Editing an antibody Fv against a DUF1772-domain protein

The target is a DUF1772-domain-containing protein from Botryosphaeriales, or possibly one domain of it: MDKVLPVIHLVQAAGSAYTLYFCFVSIKGLKQYEKQSEKAAEYSATAAEQLHKTRMTQGNALVTALTSLLTSSFLLYTAVRPGESSHPSSSPWLSIGLNAGNIANTLLTRSHVAGFWGSKAKVPFVEGYNEAISSTAQIIKSLERLAVGWSFSAAVTVVGMLMGR

The starting Fv, numbered sequentially along each chain, is: VH: EVQLVESGGGLVQPGGSLRLSCAASEFTFSDYPMSWVRQAPGKGLEWVSVILESGKTYYADSVKGRFTISRDNSKNTLYLQMNSLRAEDTGVYYCARQDPAYLGYWGQGTLVTVSS VL: DIQMTQSPSSLSASVGDRVTITCQASQDIYKKLNWYQQKPGKAPKLLIFDATTLATGVPSRFSASGSGTDFTFTISSLQPEDIATYYCHQGFSDPWTFGQGTRLEIK

Predicted starting complex, target first:
């Protein structure tokens, strides 16, 4: 029991870093597409909306992955910190809150990204775009896995709380 | 505004060679793919070739092995080297700047006539 | 190769008329369909990209719709300066291909 949560949080941190990597790959791959699209966005509301959704989906994924990385790293640190008996009942409630928040955040972000990118097709002669589509598919998969990981972490935390009362 | 000016068209015999140039201005030339599109007299448009920002090239099957697209980013110039010309290559050749998945800006074209 | 079929091949209409041109792709190209206008003796000009989006500076009387294989281009009120040949173009697959063109004339 004492070693289960540290391992879970380590896996969550690694998965979060992996998701974050694909966020950067995706954003880099979209750089030329966005530069080439900005001219059209000046004069077309439809083009401006598509560019905005492109930026918002990738930005939200980046923020979600970073949040997951920071919170999993925090929970790992508190789980492995030696020589400190600072585990009051409020520590389990903070852990439950962070788990619940990350479950909601990863699921909502996954739905948001998939809703915009799920129908996007690769096209020829547009550098970086097809790589960005591929990396966004990995982001979607990774967010699903993180949601499962945070749900498992939450379940273990609740069981530990009930048994340790 | 984006400006594209083609030159180098003319009359050439079958089997001959010709090099087209396209001078670009009013945009960052190195940031964009550039394409050639041709139009036979009284006919529709036919895509010929593209060169990407990276220098990677693609060709229509009808010109593959005979035409070579190139660019010189220091001179803001796109080129099309046409070898082993055939009568069916006759037409107006346009250079165009590629924006994502479409051809946003076109030059006025240069006429190539391949005739005995 | 993806074949693009325009209909009709030519069209006569009066000033003020609503004009509709269709384009059919031989396979699903999603929304990767563009429309160009070519006036006599001039280079083509982009009017519409990604099936529905007006290019910079294009009058609002031009519009388009469609996805998949069937696409429609519309001029809501024909003007004398709209005399041209119109081409659809798929940007989905190598090689890029154009429709045969639709010649638009004033009655």
């Amino acid at each position: 029991m004492d070693k289960v949560l540290p391992v879970i949080h380590l896996v969550q941190a690694a998965g979060s870093a992996y998701t974050l990597y694909f966020c950067f790959v995706s954003i880099k791959g979209l750089k030329q597409y966005e530069k080439q699209s900005e001219k059209a966005a000046e004069y077309s509301a439809t083009a401006a909306e598509q560019l905005h959704k492109t930026r918002m989906t990738q930005g939200n994924a980046l923020v979600t992955a970073l949040t997951s990385l920071l919170t999993s790293s925090f929970l790992l640190y508190t789980a492995v910190r030696p020589g400190e008996s600072s585990h009051p009942s409020s520590s389990p409630w903070l852990s439950i809150g962070l788990n619940a928040g990350n479950i909601a955040n990863t699921l909502l972000t996954r739905s948001h990204v998939a809703g915009f990118w799920g129908s996007k097709a690769k096209v020829p002669f547009v550098e970086g775009y097809n790589e960005a589509i591929s990396s966004t598919a990995q982001i979607i998969k990774s967010l699903e896995r993180l949601a499962v990981g945070w749900s498992f972490s939450a379940a273990v935390t609740v069981v530990g709380m009930l048994m340790g009362r | 505004e984006v400006q594209l000016v083609e030159s180098g068209g003319g009359l050439v015999q079958p089997g001959g060679s010709l090099r087209l140039s396209c001078a670009a201005s009013e945009f960052t030339f190195s940031d964009y793919p550039m394409s050639w599109v041709r139009q036979a007299p009284g006919k529709g448009l036919e895509w010929v070739s593209v060169i990407l920002e990276s220098g990677k090239t693609y060709y229509a099957d009808s010109v593959k092995g005979r035409f070579t697209i190139s660019r010189d980013n220091s001179k803001n110039t796109l080129y099309l080297q046409m070898n082993s010309l055939r009568a069916e290559d006759t037409g107006v050749y346009y250079c165009a700047r590629q924006d994502p998945a479409y051809l946003g800006y076109w030059g006025q074209g240069t006429l190539v006539t391949v005739s005995s | 190769d993806i074949q693009m079929t325009q209909s009709p091949s030519s069209l006569s209409a009066s000033v003020g008329d609503r004009v509709t041109i269709t384009c059919q792709a031989s396979q699903d190209i999603y929304k990767k369909l563009n429309w160009y206008q070519q006036k006599p003796g001039k280079a083509p000009k982009l009017l519409i990209f990604d099936a529905t989006t007006l290019a910079t500076g294009v009058p609002s009387r031009f519009s388009a719709s469609g996805s998949g294989t069937d696409f429609t281009f519309t001029i809501s009120s024909l003007q004398p300066e709209d005399i041209a040949t119109y081409y659809c173009h798929q940007g989905f697959s190598d090689p890029w291909t154009f429709g045969q063109g639709t010649r638009l004339e004033i009655k």

All structures and effects on binding described here come from computation rather than experiment.

The first design takes the starting Fv as its template and edits VL Asp94 to Val, in CDR-L3, where the aspartate rests against target Phe125. The modelled interaction gets weaker, and no reliable pose emerges. A nonpolar group might seem the better neighbor for a phenyl ring, so the aspartate may serve the loop through its charge or polarity.

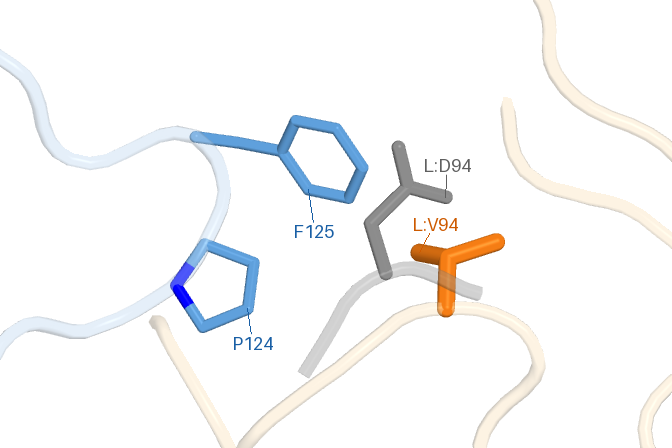
VL Asp94 to Val is shown beside target Pro124 and Phe125, with the old side chain gray, the new one orange and the target's residues blue. In every panel, a dashed line is a polar contact in that particular model; the text goes by what most predictions agree on, which may be fewer bonds.

VH Asp31 to Ala alters a CDR-H1 residue that lies against target Lys35, forms a salt bridge with it, and hydrogen-bonds through its backbone to target Gln36. The edit is computed to be unfavorable. The Fv's placement becomes uncertain, but loss of the charge pair is a plausible cause.

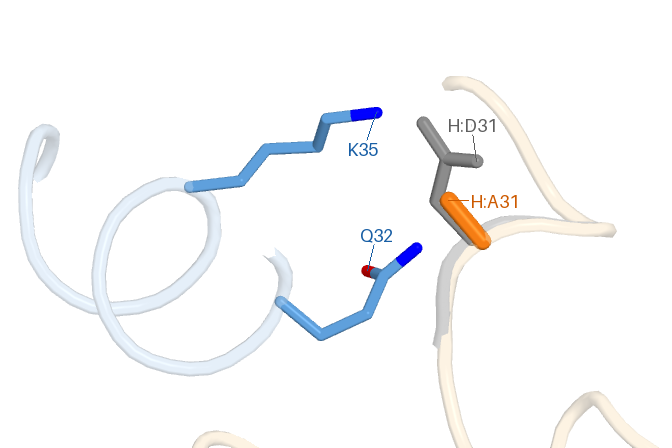
VH Asp31 to Ala is laid onto the template's pose, near target Gln32 and Lys35.

In CDR-L3, VL Phe92 to Leu replaces a ring that touches target Ala121. This design underperforms in silico and has no dependable pose. Leucine is still hydrophobic, which suggests that the ring's size or flatness matters.

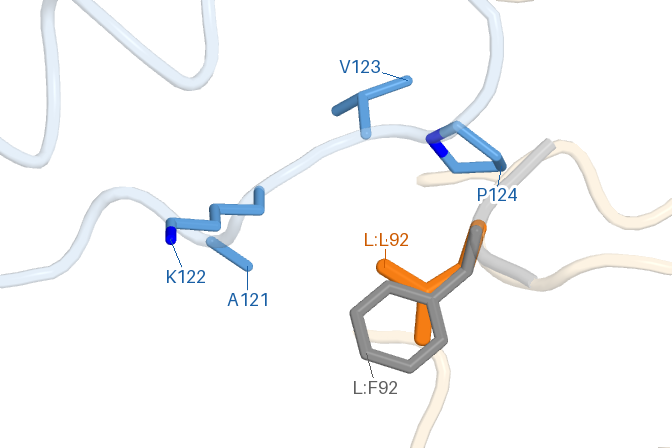
VL Phe92 to Leu appears with target Ala121, Lys122, Val123 and Pro124.

The next design pairs VH Val50 to Ala, in CDR-H2, with VL Trp96 to Phe, in CDR-L3. Both original residues press on target Phe125. The Fv is less likely to bind, by the model, and its contacts cannot be assigned. Smaller side chains may leave the target ring loosely enclosed, although neither edit can be blamed individually.

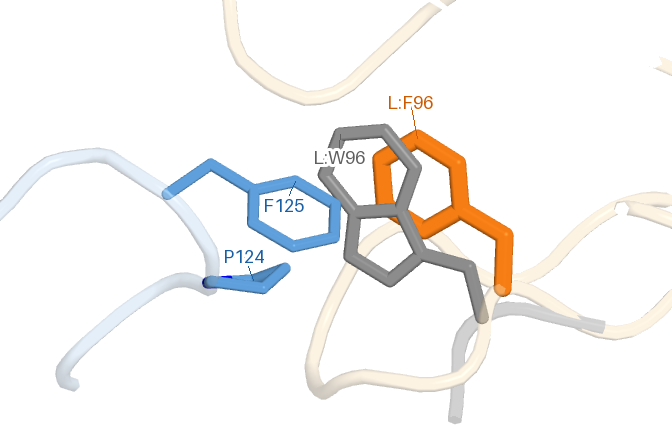
VL Trp96 to Phe is drawn beside target Pro124 and Phe125.

VL Asp94 to Phe puts an aromatic ring where the aspartate meets target Phe125. The edit is computed to be unfavorable, with no trustworthy structure to show whether the rings meet. As with valine, added hydrophobic surface apparently fails to replace what the carboxylate provides.

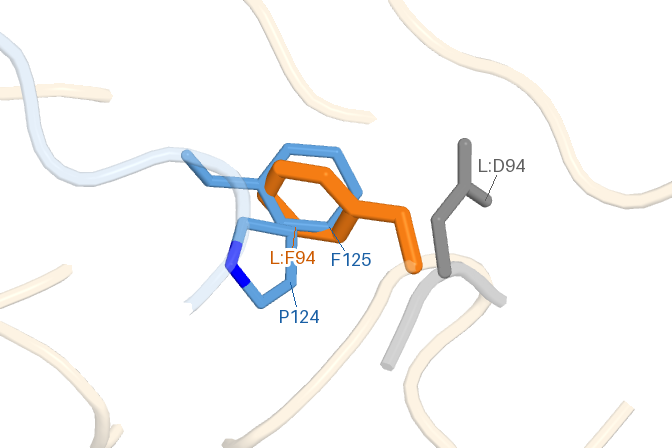
VL Asp94 to Phe is overlaid on the template's pose, by target Pro124 and Phe125.

VH Val50 to Pro changes another neighbor of target Phe125. The modelled interaction gets weaker, and the pose is unresolved. Proline restricts the backbone and lacks an amide hydrogen, so it may distort the strand supporting this contact.

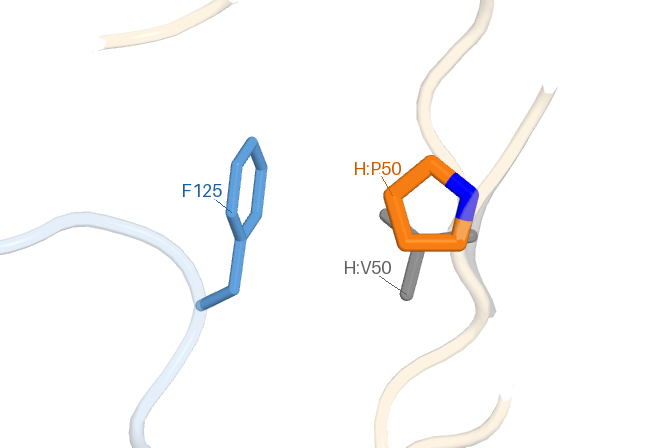
VH Val50 to Pro is shown with target Phe125.

Further along CDR-H2, VH Ser54 to Asn replaces a hydroxyl that hydrogen-bonds to target Glu127. By the model, this design is less likely to bind, and it cannot be placed with confidence. Asparagine can also donate hydrogen bonds, but its longer side chain may not suit the spacing.

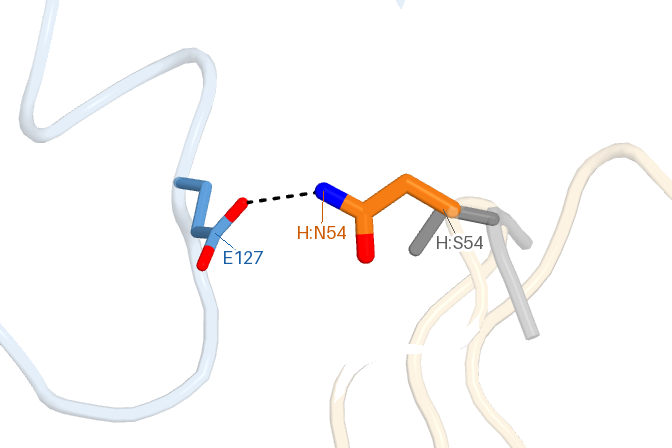
VH Ser54 to Asn is shown with target Glu127.

In CDR-H3, VH Pro100 to Phe enlarges a residue that sits against target Tyr33 and Gln36. The modelled interaction gets far stronger, and this design becomes the template. The phenylalanine keeps contact with target Tyr33 and reaches target Val123, Val126 and Tyr129, while its backbone hydrogen-bonds to target Gln36. The ring probably fills a hydrophobic patch between helix and loop that proline cannot span, and the freer backbone may also help.

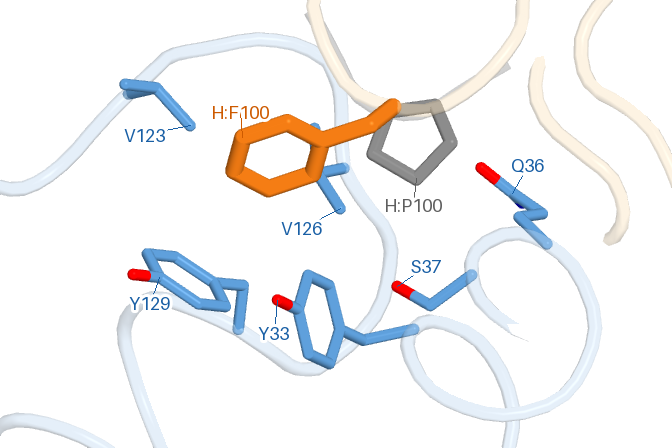
VH Pro100 to Phe appears among target Tyr33, Gln36, Ser37, Val123, Val126 and Tyr129.

On this template, VL Asp94 to Tyr again replaces the aspartate touching target Phe125. The design underperforms by a wide margin in silico and yields no credible pose. Valine, phenylalanine and tyrosine all remove the charge and add nonpolar bulk, and either change could underlie their shared result.

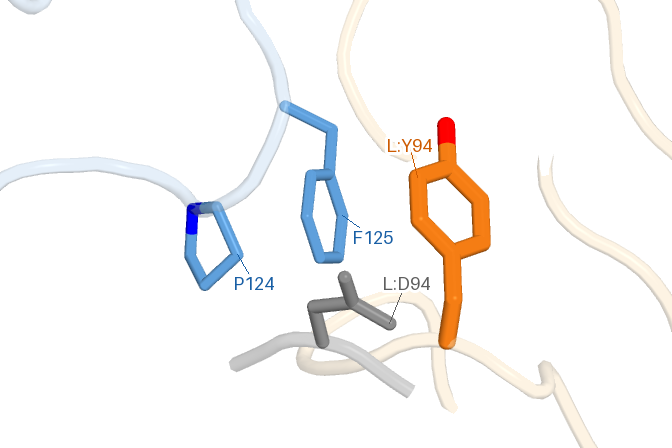
VL Asp94 to Tyr is drawn with target Pro124 and Phe125.

VH Glu53 to Arg reverses a CDR-H2 charge that lies close to the likewise negative target Glu127. The modelled interaction is essentially unchanged, and the template stays. Arginine forms a salt bridge with target Glu127 and a hydrogen bond to the backbone of target Gln32. The backbone of VH Ser54 also gains a bond to target Glu127, while VH Phe100 loses touch with target Val123. The cost of ordering and desolvating a long, charged side chain may cancel the gains.

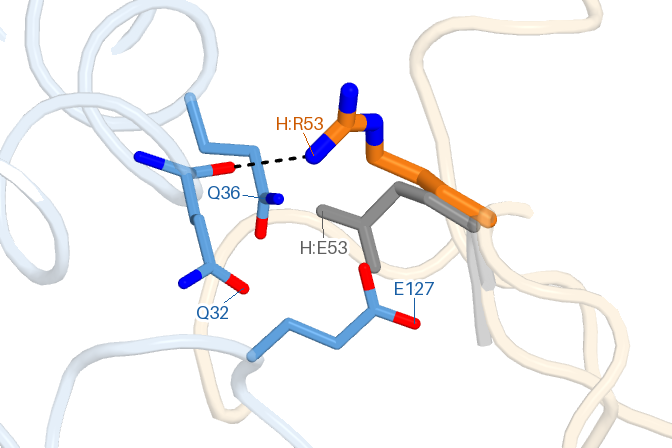
VH Glu53 to Arg is shown near target Gln32, Gln36 and Glu127.

Another design combines VH Tyr58 to Leu, in CDR-H2, with VL Ser93 to Phe, in CDR-L3. The tyrosine leans on target Phe125, whereas the serine only grazes target Pro124. The pair is computed to be highly unfavorable, leaving the binding geometry in doubt. Lost aromatic packing, crowding by the new ring, or both could be responsible.

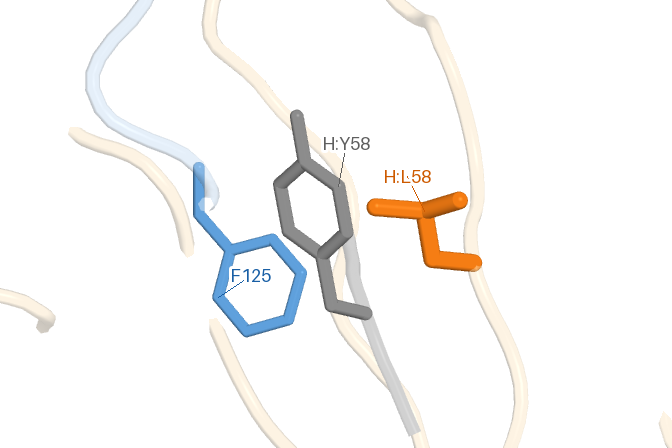
VH Tyr58 to Leu appears beside target Phe125.

VH Tyr102 to Phe, in CDR-H3, comes together with VL Tyr30 to Leu, in CDR-L1. The first tyrosine has no consistent target contact, and the second touches target Ala121. This design underperforms in silico. The leucine still meets target Ala121 and the phenylalanine finds no regular partner, so the contacts do not explain the decline.

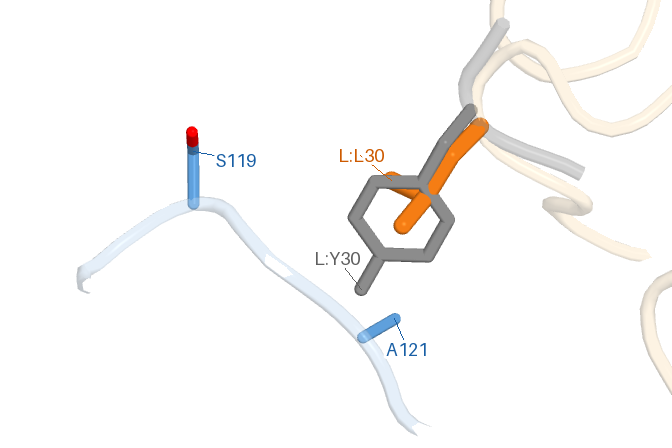
VL Tyr30 to Leu is drawn with target Ser119 and Ala121.

The next edits are VH Tyr32 to Asn, in CDR-H1, and VH Glu53 to Gln. The tyrosine rests on target Gln36, and the glutamate sits near the like charge of target Glu127. The design outperforms the template in silico and replaces it, carrying VH Phe100 along. VH Asn32 hydrogen-bonds to target Lys39, and VH Gln53 to target Gln36 and the backbone of target Gln32. Nearby, VH Asp31 moves its salt bridge from target Lys35 to Lys39 while settling against Lys35. VH Pro33 meets target Gln36, and VH Phe100 leaves target Val123. A better-fitting polar network along the helix is a likely reason, though the edits cannot be credited separately. Relief of repulsion alone may be insufficient, since arginine also removes it without a net gain.

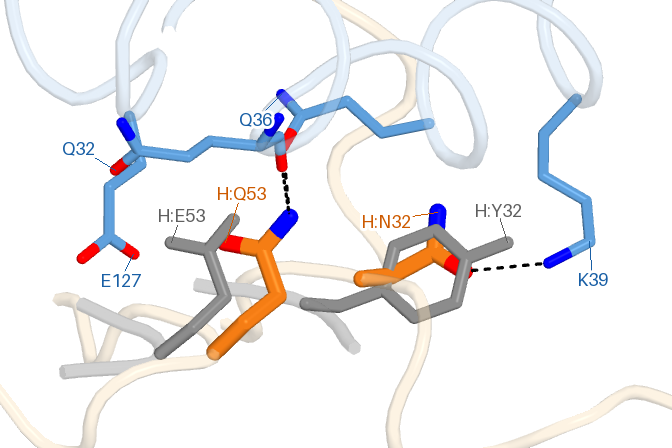
VH Glu53 to Gln and VH Tyr32 to Asn are shown with target Gln32, Gln36, Lys39 and Glu127.

VH Leu52 to Val shortens a CDR-H2 side chain that contacts target Phe125 and Glu127. The modelled interaction gets weaker. Valine keeps both partners, and VH Phe100 regains target Val123. However, VH Asn32 loses its bond to target Lys39, and VH Gln53 trades its bonds to target Gln36 and the Gln32 backbone for bonding to the Gln32 side chain. Leucine may therefore help hold the neighboring polar groups in register.

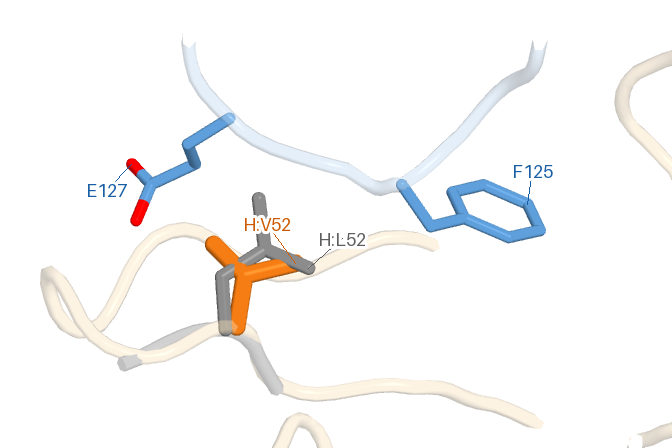
VH Leu52 to Val appears with target Phe125 and Glu127.

VL Trp96 to Tyr exchanges the indole lying against target Phe125 for a phenol. The design is much less likely to bind, by the model. Tyrosine touches target Pro124 as well as Phe125, and VH Phe100 reaches target Val123. Yet VH Gln98 and VH Gln53 lose their hydrogen bonds to the target backbone at Phe125 and Gln32, respectively, and VH Asp99 parts from target Lys39. The broad indole probably helps seat the target loop, a reading consistent with the earlier design carrying phenylalanine here.

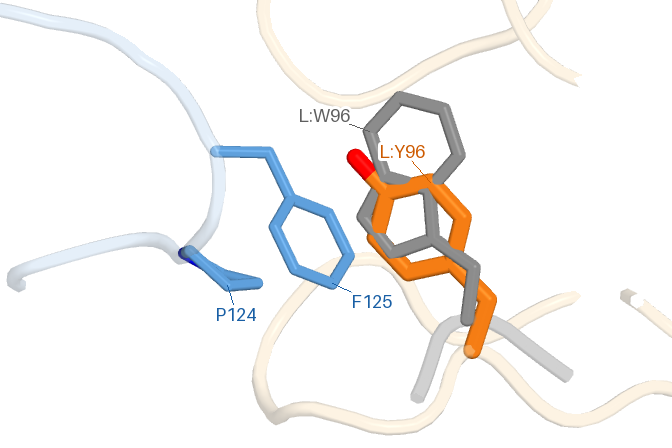
VL Trp96 to Tyr is drawn beside target Pro124 and Phe125.

The best design overall carries VH Tyr32 to Asn, VH Glu53 to Gln and VH Pro100 to Phe. It far outperforms the starting Fv in silico, and its interface is predicted with moderate confidence.

Its sequence is: VH: EVQLVESGGGLVQPGGSLRLSCAASEFTFSDNPMSWVRQAPGKGLEWVSVILQSGKTYYADSVKGRFTISRDNSKNTLYLQMNSLRAEDTGVYYCARQDFAYLGYWGQGTLVTVSS VL: DIQMTQSPSSLSASVGDRVTITCQASQDIYKKLNWYQQKPGKAPKLLIFDATTLATGVPSRFSASGSGTDFTFTISSLQPEDIATYYCHQGFSDPWTFGQGTRLEIK

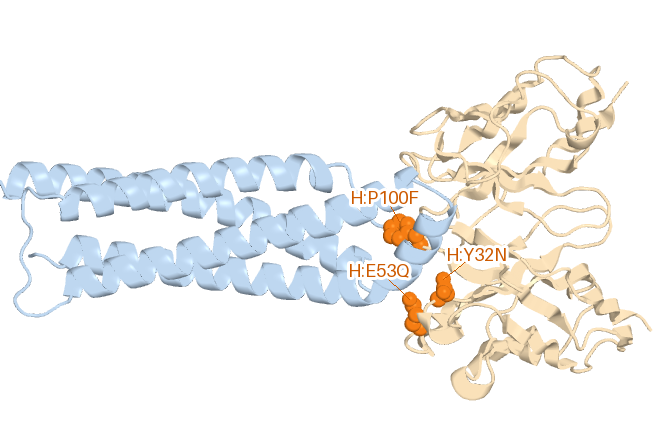
The whole final complex shows the target in pale blue and the Fv in pale orange, with side chains that differ from the start as orange spheres.

Against this target, the predictions favor a large hydrophobic ring at VH 100, reaching target Tyr33, Val126 and Tyr129. They also favor keeping target Phe125 enclosed by VH Trp47, Val50, Leu52 and Tyr58 and by VL Asp94 and Trp96, with VH Gln98 bonding to its backbone. The target's polar stretch from Gln32 to Lys39 is best matched by an acid at VH 31 and the combination of neutral amides at VH 32 and 53, while a small hydroxyl at VH 54 suits target Glu127. The predictions argue against smaller side chains around target Phe125, proline at VH 50, leucine for the ring at VL 92, and nonpolar or aromatic residues at VL 94. An added salt bridge or packing contact does not by itself ensure stronger predicted binding, particularly when existing hydrogen bonds are lost.